Exploring an antibody interface with a protein adenylyltransferase

The target is a protein adenylyltransferase, or possibly one domain of it: MYVIETLRRHGKEIRERFSVRRMGVFGSYARGDQREGSDVDILVEFDKPTFDNFMDLSIYLKDLLGKEVDLVTPNSLSPYIRPMVEKEVVWCG

The starting binder is an antibody Fv: VH: QVQLVQSGAEVKKPGASVKVSCKASGYIPIDARIHWVRQAPGQGLEWMGRINLLLGVTKYAPRLQDRVTMTRDTSTSTVYMELSSLRSEDTAVYYCARRDDRDNMYWGQGTTVTVSS VL: DVVMTQSPLSLPVTLGQPASISCKSSQSLLDNDGYTYLNWFQQRPGQSPRRLIYEASKRSSGVPDRFSGSGSGTDFTLKISRVEAEDVGVYYCMQNTGGSWTFGQGTRLEIK

This is the structural model for those sequences.
């Protein structure tokens, strides 16, 4: 799986540059059924959740994957939606 | 089965705004995205953007991003497309579209928006 | 920006005969994940568009097998093996490799 493998290969850089505690893929790329999907759904937990870390990571991931990225944090998800995402996520490190 | 039902036709004056709704039924996965496409009379299809129904994340066509806003209401499984500062060139049929789990794509019935003085 | 160019733009066809529509993209539609994000749509008069083909060659559910797609990279073809009266309409290719959709100009298929 290109997306998940790529994220795992760059895991140390991502954690160190952007203060990421862990990061995972959900949605079609986690299920392996991406069809119209040039967009990658990513759940990220930051050690230091700053605007700059969020925006810089989003730009980095878009460049790294060559795809649009929908980046969300657990706190940006409603209490109803968060468990649905967490059940589906495939953690990359 | 997936169905997309849009709000009715609108007639607007230049400079006004229009808000078109698209209600989704059937199973909605966490990554479901509703796309908006418009078609001016006698013209081809133009992509406007998309919104994730449950997560609310949006992406807009660069040409329209200053004027388009997409929102959703998860309790009614409805997305909205609002286009502001309307011009006569915005006269078109506006469609919403979605892919289902079985790799089919479904389109709403279309909403005619007419912008005239 | 990806530009999608269709030919011909107008295609009169005799009922029962084959039809072929070309679509060319300004850049490769093969993505890093190994998939080719090229779609074909049909729009019958007065109706919403309908997807016929995805991933360049895969038929969507419910699409008759007289429709087939082929091609790779930048050069793609939609074929109808035997045109039927209900095939009248406009056909669009569309790419979605960068998260944005881009449609071709459309090809109007008519029975002559």
């Amino acid at each position: 799986m290109y997306v998940i493998e790529t994220l795992r290969r760059h895991g140390k850089e991502i954690r160190e540059r952007f203060s990421v505690r862990r990061m995972g893929v959900f949605g079609s790329y986690a299920r392996g059924d991406q069809r119209e999907g040039s967009d990658v759904d990513i759940l990220v937990e930051f050690d230091k959740p700053t605007f700059d870390n969020f925006m810089d990571l989003s730009i980095y991931l878009k460049d790294l994957l060559g795809k649009e990225v929908d980046l969300v944090t657990p706190n940006s998800l409603s209490p109803y939606i968060r468990p649905m995402v967490e059940k589906e996520v495939v953690w990359c490190g | 089965q997936v169905q997309l039902v849009q709000s009715g036709a609108e007639v607007k004056k230049p400079g006004a705004s229009v808000k078109v709704s698209c209600k989704a039924s059937g199973y909605i996965p966490i990554d479901a995205r509703i796309h908006w496409v418009r078609q001016a009379p006698g013209q081809g299809l133009e992509w406007m953007g998309r919104i994730n129904l449950l997560l609310g994340v949006t992406k807009y066509a660069p040409r329209l991003q200053d004027r388009v806003t997409m929102t959703r209401d998860t309790s009614t499984s409805t997305v909205y497309m609002e286009l502001s500062s309307l011009r006569s060139e915005d006269t078109a049929v506006y469609y919403c579209a979605r892919r289902d789990d079985r790799d089919n794509m479904y389109w709403g019935q279309g909403t005619t928006v007419t912008v005239s003085s | 920006d990806v530009v999608m160019t269709q030919s011909p733009l107008s295609l009169p066809v005799t009922l029962g005969q084959p039809a072929s529509i070309s679509c060319k993209s300004s850049q490769s539609l093969l993505d890093n994940d190994g998939y080719t994000y090229l779609n074909w749509f049909q729009q019958r008069p007065g109706q919403s568009p309908r997807r016929l083909i995805y991933e360049a060659s895969k038929r969507s559910s419910g699409v008759p097998d007289r429709f087939s797609g082929s091609g790779s990279g930048t050069d793609f073809t939609l074929k109808i093996s035997r045109v039927e009266a209900e095939d009248v309409g406009v056909y669009y290719c569309m790419q979605n490799t960068g998260g944005s959709w881009t449609f071709g100009q459309g090809t109007r298929l008519e029975i002559k």

Residues are numbered sequentially along each chain. The target site includes an acidic cluster (Asp39, Asp41, Asp70), a hydrophobic patch (Phe26 with helical Ile81, Met84 and Val85), and loop stretches around Glu36 and Lys67. The heavy chain covers the cluster and the patch, while both chains reach the loops. All structures here are computed, so every binding effect is a prediction rather than a measurement.

Each candidate is built on the incumbent, the best design so far. Under the first edit, heavy-chain Arg99Ser in CDR-H3, predicted binding is worse. The arginine lies against target Arg35, whereas serine meets Glu36. New contacts form elsewhere, but light-chain Lys58 also ends up near target Arg35. That repulsion, or the loss of a long positive side chain beside an acidic loop, may explain the decline.

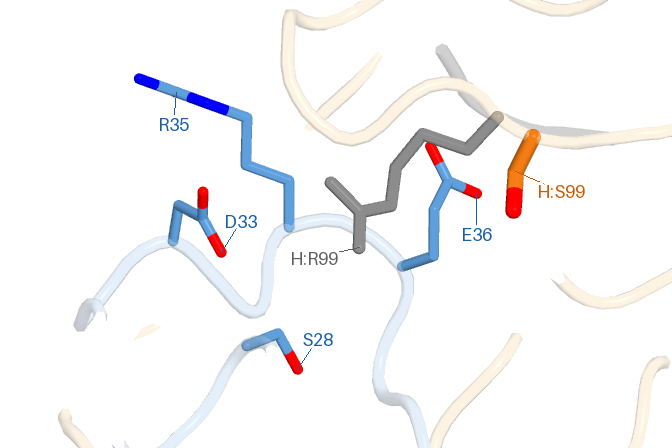
Heavy-chain Arg99Ser is shown with target Arg35 and Glu36, with the old side chain gray, the new one orange and the target's residues blue. Dashes in these pictures mark polar contacts in a single prediction; a bond that most other predictions lack is treated as absent in the text.

Judged against the incumbent, heavy-chain Met105Glu confers diminished predicted binding. Neither side chain at this CDR-H3 position holds a steady contact with the target, but light-chain Arg51 loses its salt bridge to target Glu36. The effect looks indirect, perhaps because the added acid competes for that arginine.

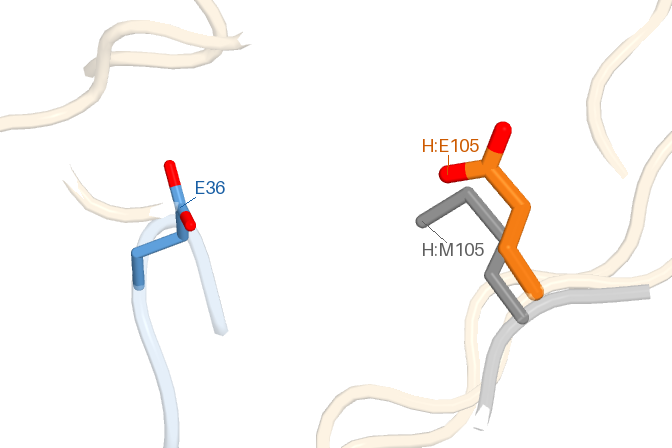
Heavy-chain Met105Glu is shown with target Glu36.

The light-chain Asn96Tyr/Gly99His pair in CDR-L3 seems to hurt modeled binding. Asparagine hydrogen-bonds to the backbone of target Glu36; tyrosine also bonds to that residue and rests against it and Gly37. Histidine adds a hydrogen bond to target Glu68, which glycine only grazes. These richer contacts do not explain the decline, and neither edit can be blamed alone.

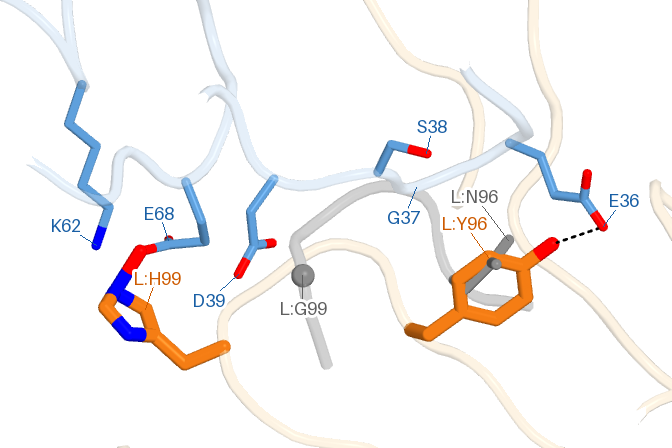
Light-chain Asn96Tyr/Gly99His appears with target Glu36, Gly37 and Glu68.

Under light-chain Gly98Met, also in CDR-L3, predicted binding is better. Glycine scarcely reaches target Glu68, while methionine settles against Gly66 and Lys67. Its flexible, nonpolar side chain plausibly suits the exposed backbone and the lysine's hydrocarbon stem. Heavy-chain Arg99 also gains a salt bridge to target Glu36. This candidate becomes the incumbent.

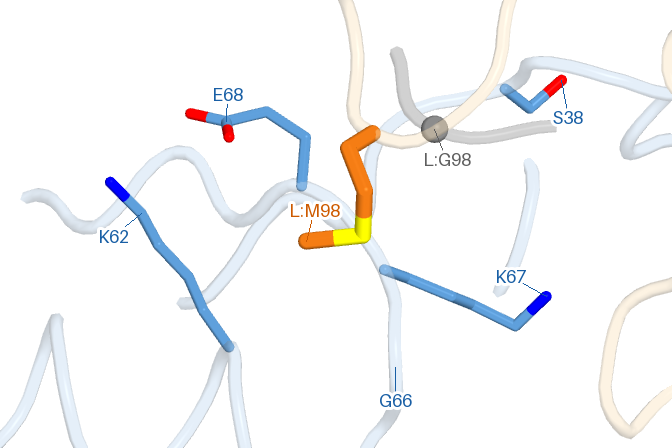
Light-chain Gly98Met is shown with target Gly66, Lys67 and Glu68.

Compared with that design, heavy-chain Arg102Lys confers essentially no change in predicted binding. The CDR-H3 arginine has no lasting target contact, and lysine only brushes target Arg35, so a swap that keeps the charge probably has little to disturb. The edit is not kept.

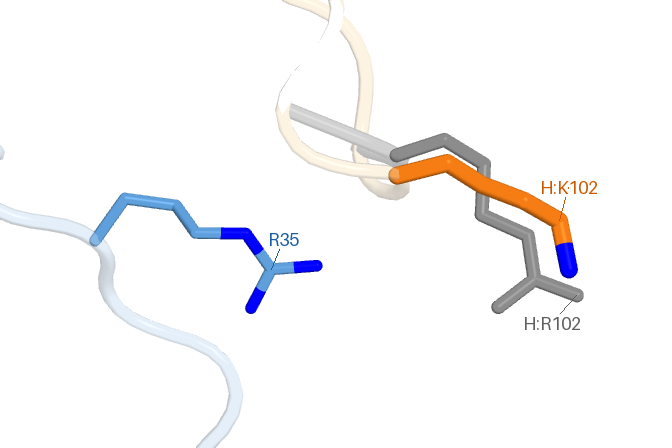
Heavy-chain Arg102Lys appears with target Arg35.

The heavy-chain Arg50Ser/light-chain Tyr37Lys combination seems to hurt modeled binding badly. In CDR-H2, Arg50 forms salt bridges to target Asp39 and Asp70, and serine reaches neither. In CDR-L1, lysine keeps tyrosine's packing against target Glu36 and Gly37 but drops its hydrogen bond to Lys67. Heavy-chain Arg33 and Arg99 also lose their bridges to target Asp41 and Glu36, respectively. Weaker charge pairing is a likely cause, though the two edits cannot be separated.

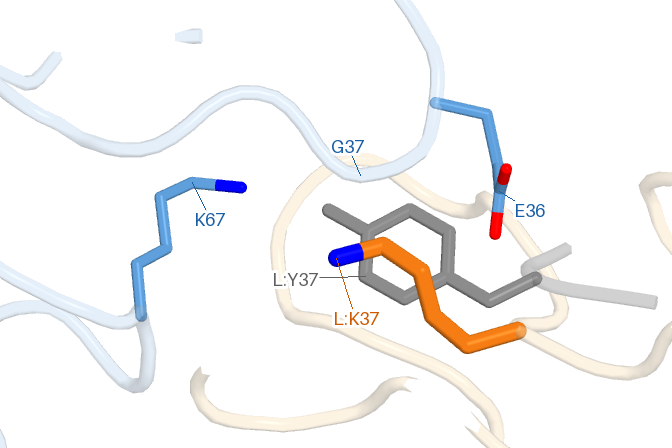
Light-chain Tyr37Lys is shown with target Glu36, Gly37 and Lys67.

Under heavy-chain Asp103Gly/light-chain Glu55Asp, binding is predicted to be better. Both side chains withdraw: glycine in CDR-H3 gives up most of aspartate's contact with target Arg35, and the shorter acid in CDR-L2 no longer presses on target Glu36. Meanwhile, light-chain Tyr35 gains a hydrogen bond to the backbone of Glu36. Less crowding and less negative charge near this loop may help, but the credit belongs to the pair. Both edits carry forward.

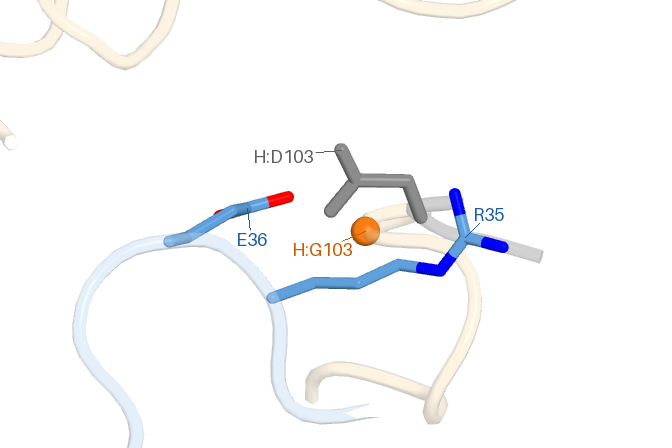
Heavy-chain Asp103Gly appears with target Arg35 and Glu36.

Against the new incumbent, heavy-chain Arg33Lys/light-chain Asp33Ile confers weaker predicted binding. The CDR-H1 arginine bridges target Asp39, Asp41 and Asp70, while lysine loses the Asp39 salt bridge, perhaps because its compact amine spans less than arginine's broad guanidinium group. Isoleucine in CDR-L1 still touches target Tyr2 but cannot form aspartate's bridge to Lys67. Either loss could contribute.

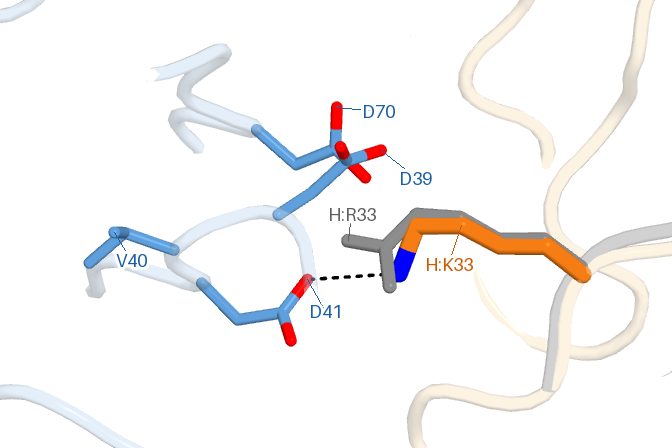
Heavy-chain Arg33Lys is shown with target Asp39, Asp41 and Asp70.

The heavy-chain Ile30Gln edit in CDR-H1 seems to hurt computed binding. Isoleucine nestles among target Phe26, Ile81, Met84 and Val85, whereas glutamine leaves them and only skims Arg31. Neighboring heavy-chain Asp31 also loses its contacts with target Gly27, Ser28 and Arg31. A polar amide probably suits the patch poorly, unsettling the adjacent residue too.

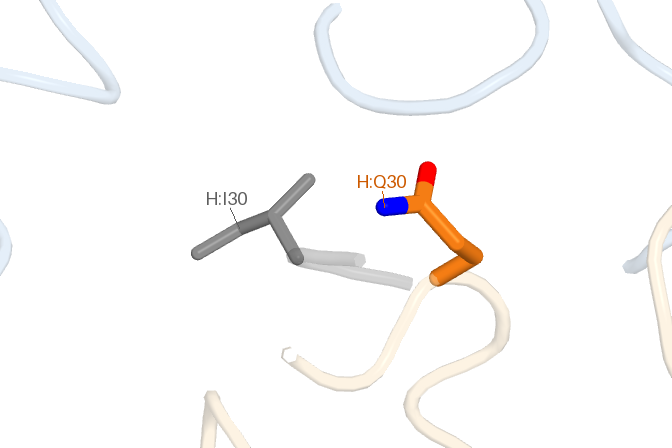
Heavy-chain Ile30Gln is shown with the old binder overlaid on the new pose.

Under light-chain Asp33Tyr, predicted binding is essentially unaffected, and the incumbent stays. Tyrosine keeps the contact with target Tyr2 and replaces the salt bridge to Lys67 with packing. That bridge appears dispensable, at least when a ring can lie against the lysine instead.

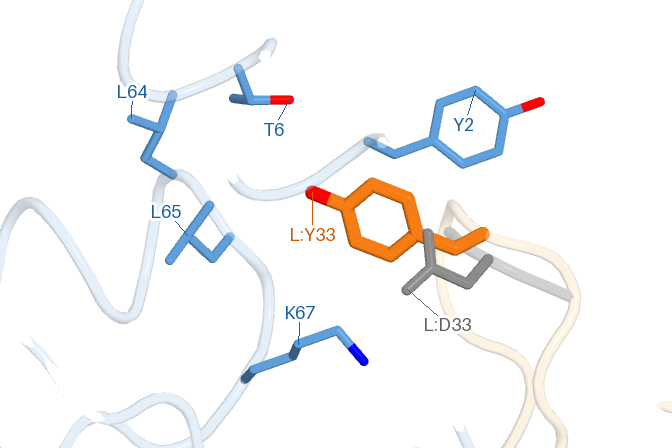
Light-chain Asp33Tyr appears with target Tyr2 and Lys67.

Judged against the incumbent, light-chain Tyr37Leu confers improved predicted binding. Tyrosine at this stage rests only on target Gly37, while leucine meets both Glu36 and Gly37. Light-chain Asn32 regains a hydrogen bond to the backbone of target Leu65, and heavy-chain Asp101 no longer sits near the like-charged target Asp33. Although some packing is lost elsewhere, the smaller side chain may let the loops seat more comfortably. The edit is kept.

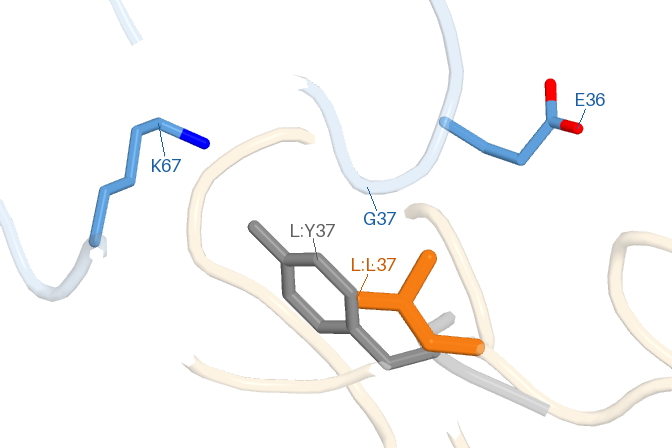
Light-chain Tyr37Leu is shown with target Glu36, Gly37 and Lys67.

The light-chain Met98Asn edit seems to hurt modeled binding. The shorter, polar asparagine gives up methionine's packing against target Gly66 and Lys67 and hardly reaches Glu68. It resembles the earlier glycine, supporting the idea that nonpolar reach matters here.

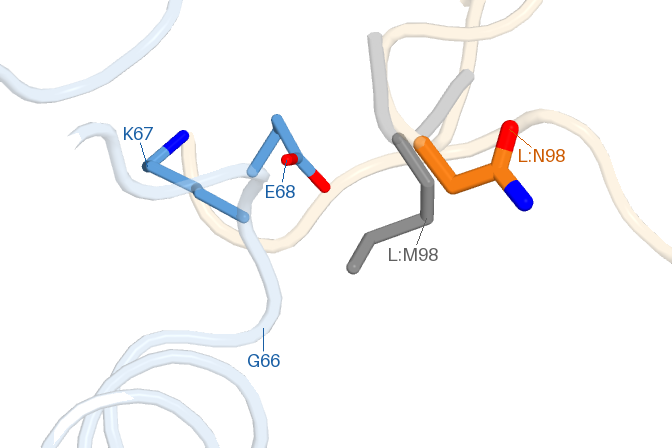
Light-chain Met98Asn appears with target Gly66, Lys67 and Glu68.

Under heavy-chain Leu55Asp in CDR-H2, predicted binding is far worse. Leucine lies against target Phe26. Aspartate instead touches Val72 and brings negative charge close to target Asp41 and Asp70, while heavy-chain Ile30 also loses contact with Phe26. The edit probably pays twice, through lost hydrophobic packing and added repulsion.

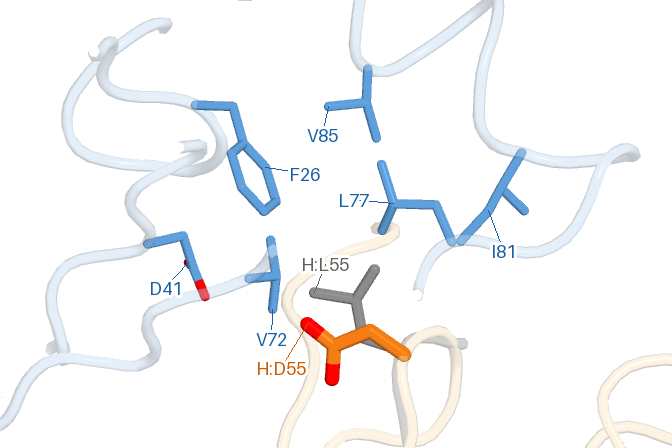
Heavy-chain Leu55Asp is shown with target Phe26, Asp41 and Val72.

Relative to the incumbent, light-chain Asp33Glu/Tyr35Phe confers no clear change in predicted binding. The longer glutamate keeps the bridge to target Lys67, reaches Tyr2 and hydrogen-bonds to Tyr29. Phenylalanine rests on target Glu36 just as tyrosine does. The extra CDR-L1 contacts bring no evident net benefit, and the pair is not kept.

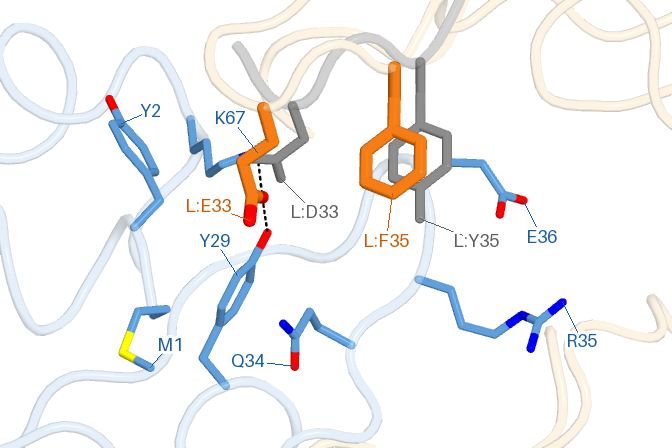
Light-chain Asp33Glu/Tyr35Phe appears with target Tyr2, Tyr29, Glu36 and Lys67.

The heavy-chain Ile30Val/Gly103Arg pair seems to do little to computed binding. Valine holds target Phe26 and Met84 but loses Val85, while heavy-chain Leu54 gains contact with Met84. Arginine puts a positive charge near target Arg35, which glycine only grazes. Keeping the patch covered may be why the pair is tolerated, but the incumbent stays.

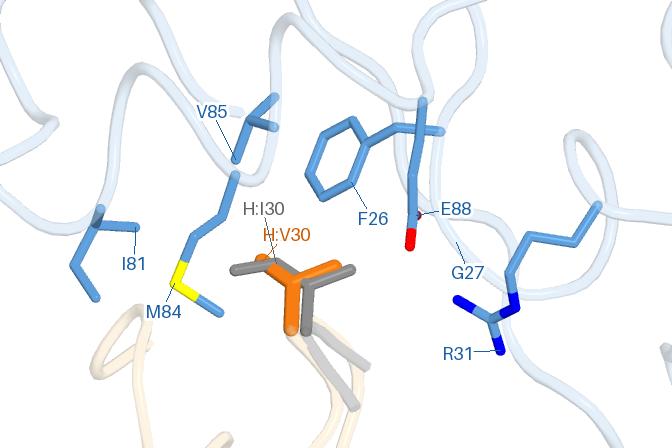
Heavy-chain Ile30Val is shown with target Phe26, Met84 and Val85.

The best design in the series carries heavy-chain Asp103Gly and light-chain Tyr37Leu/Glu55Asp/Gly98Met. It is predicted to bind far better than the start, with a confidently modeled interface. Its sequence is: VH: QVQLVQSGAEVKKPGASVKVSCKASGYIPIDARIHWVRQAPGQGLEWMGRINLLLGVTKYAPRLQDRVTMTRDTSTSTVYMELSSLRSEDTAVYYCARRDDRGNMYWGQGTTVTVSS VL: DVVMTQSPLSLPVTLGQPASISCKSSQSLLDNDGYTLLNWFQQRPGQSPRRLIYDASKRSSGVPDRFSGSGSGTDFTLKISRVEAEDVGVYYCMQNTMGSWTFGQGTRLEIK

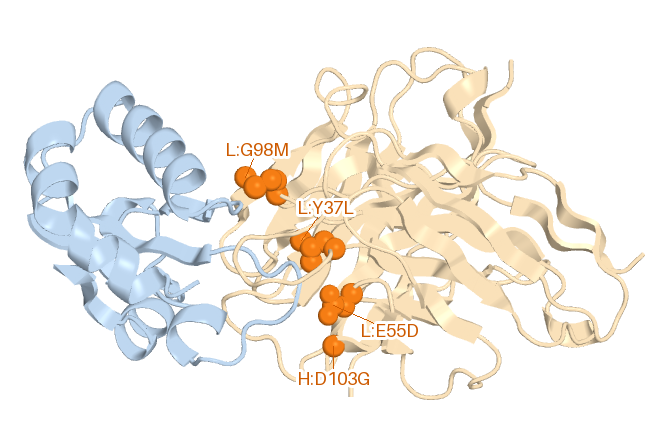
The whole final complex shows the target in pale blue, the binder in pale orange and the side chains that differ from the start as orange spheres.

Against this target, the predictions favor heavy-chain arginines at 33 and 50 facing the acidic cluster, and another at 99 beside target Glu36. They favor hydrophobic side chains at heavy-chain 30 and 55 over the target's Phe26 patch. On the light chain, they prefer leucine at 37 against target Glu36 and Gly37, and methionine at 98 against target Gly66 and Lys67. Heavy-chain Gly103 and light-chain Asp55 are favored as a pair, while heavy-chain 102 and light-chain 33 allow some variation.

The predictions argue against polar side chains on the hydrophobic patch, acids at heavy-chain 55 or 105, and shortening the arginines that pair with the target's acids. They also do not reward added contacts for their own sake: near target Glu36, the favored changes all make side chains smaller.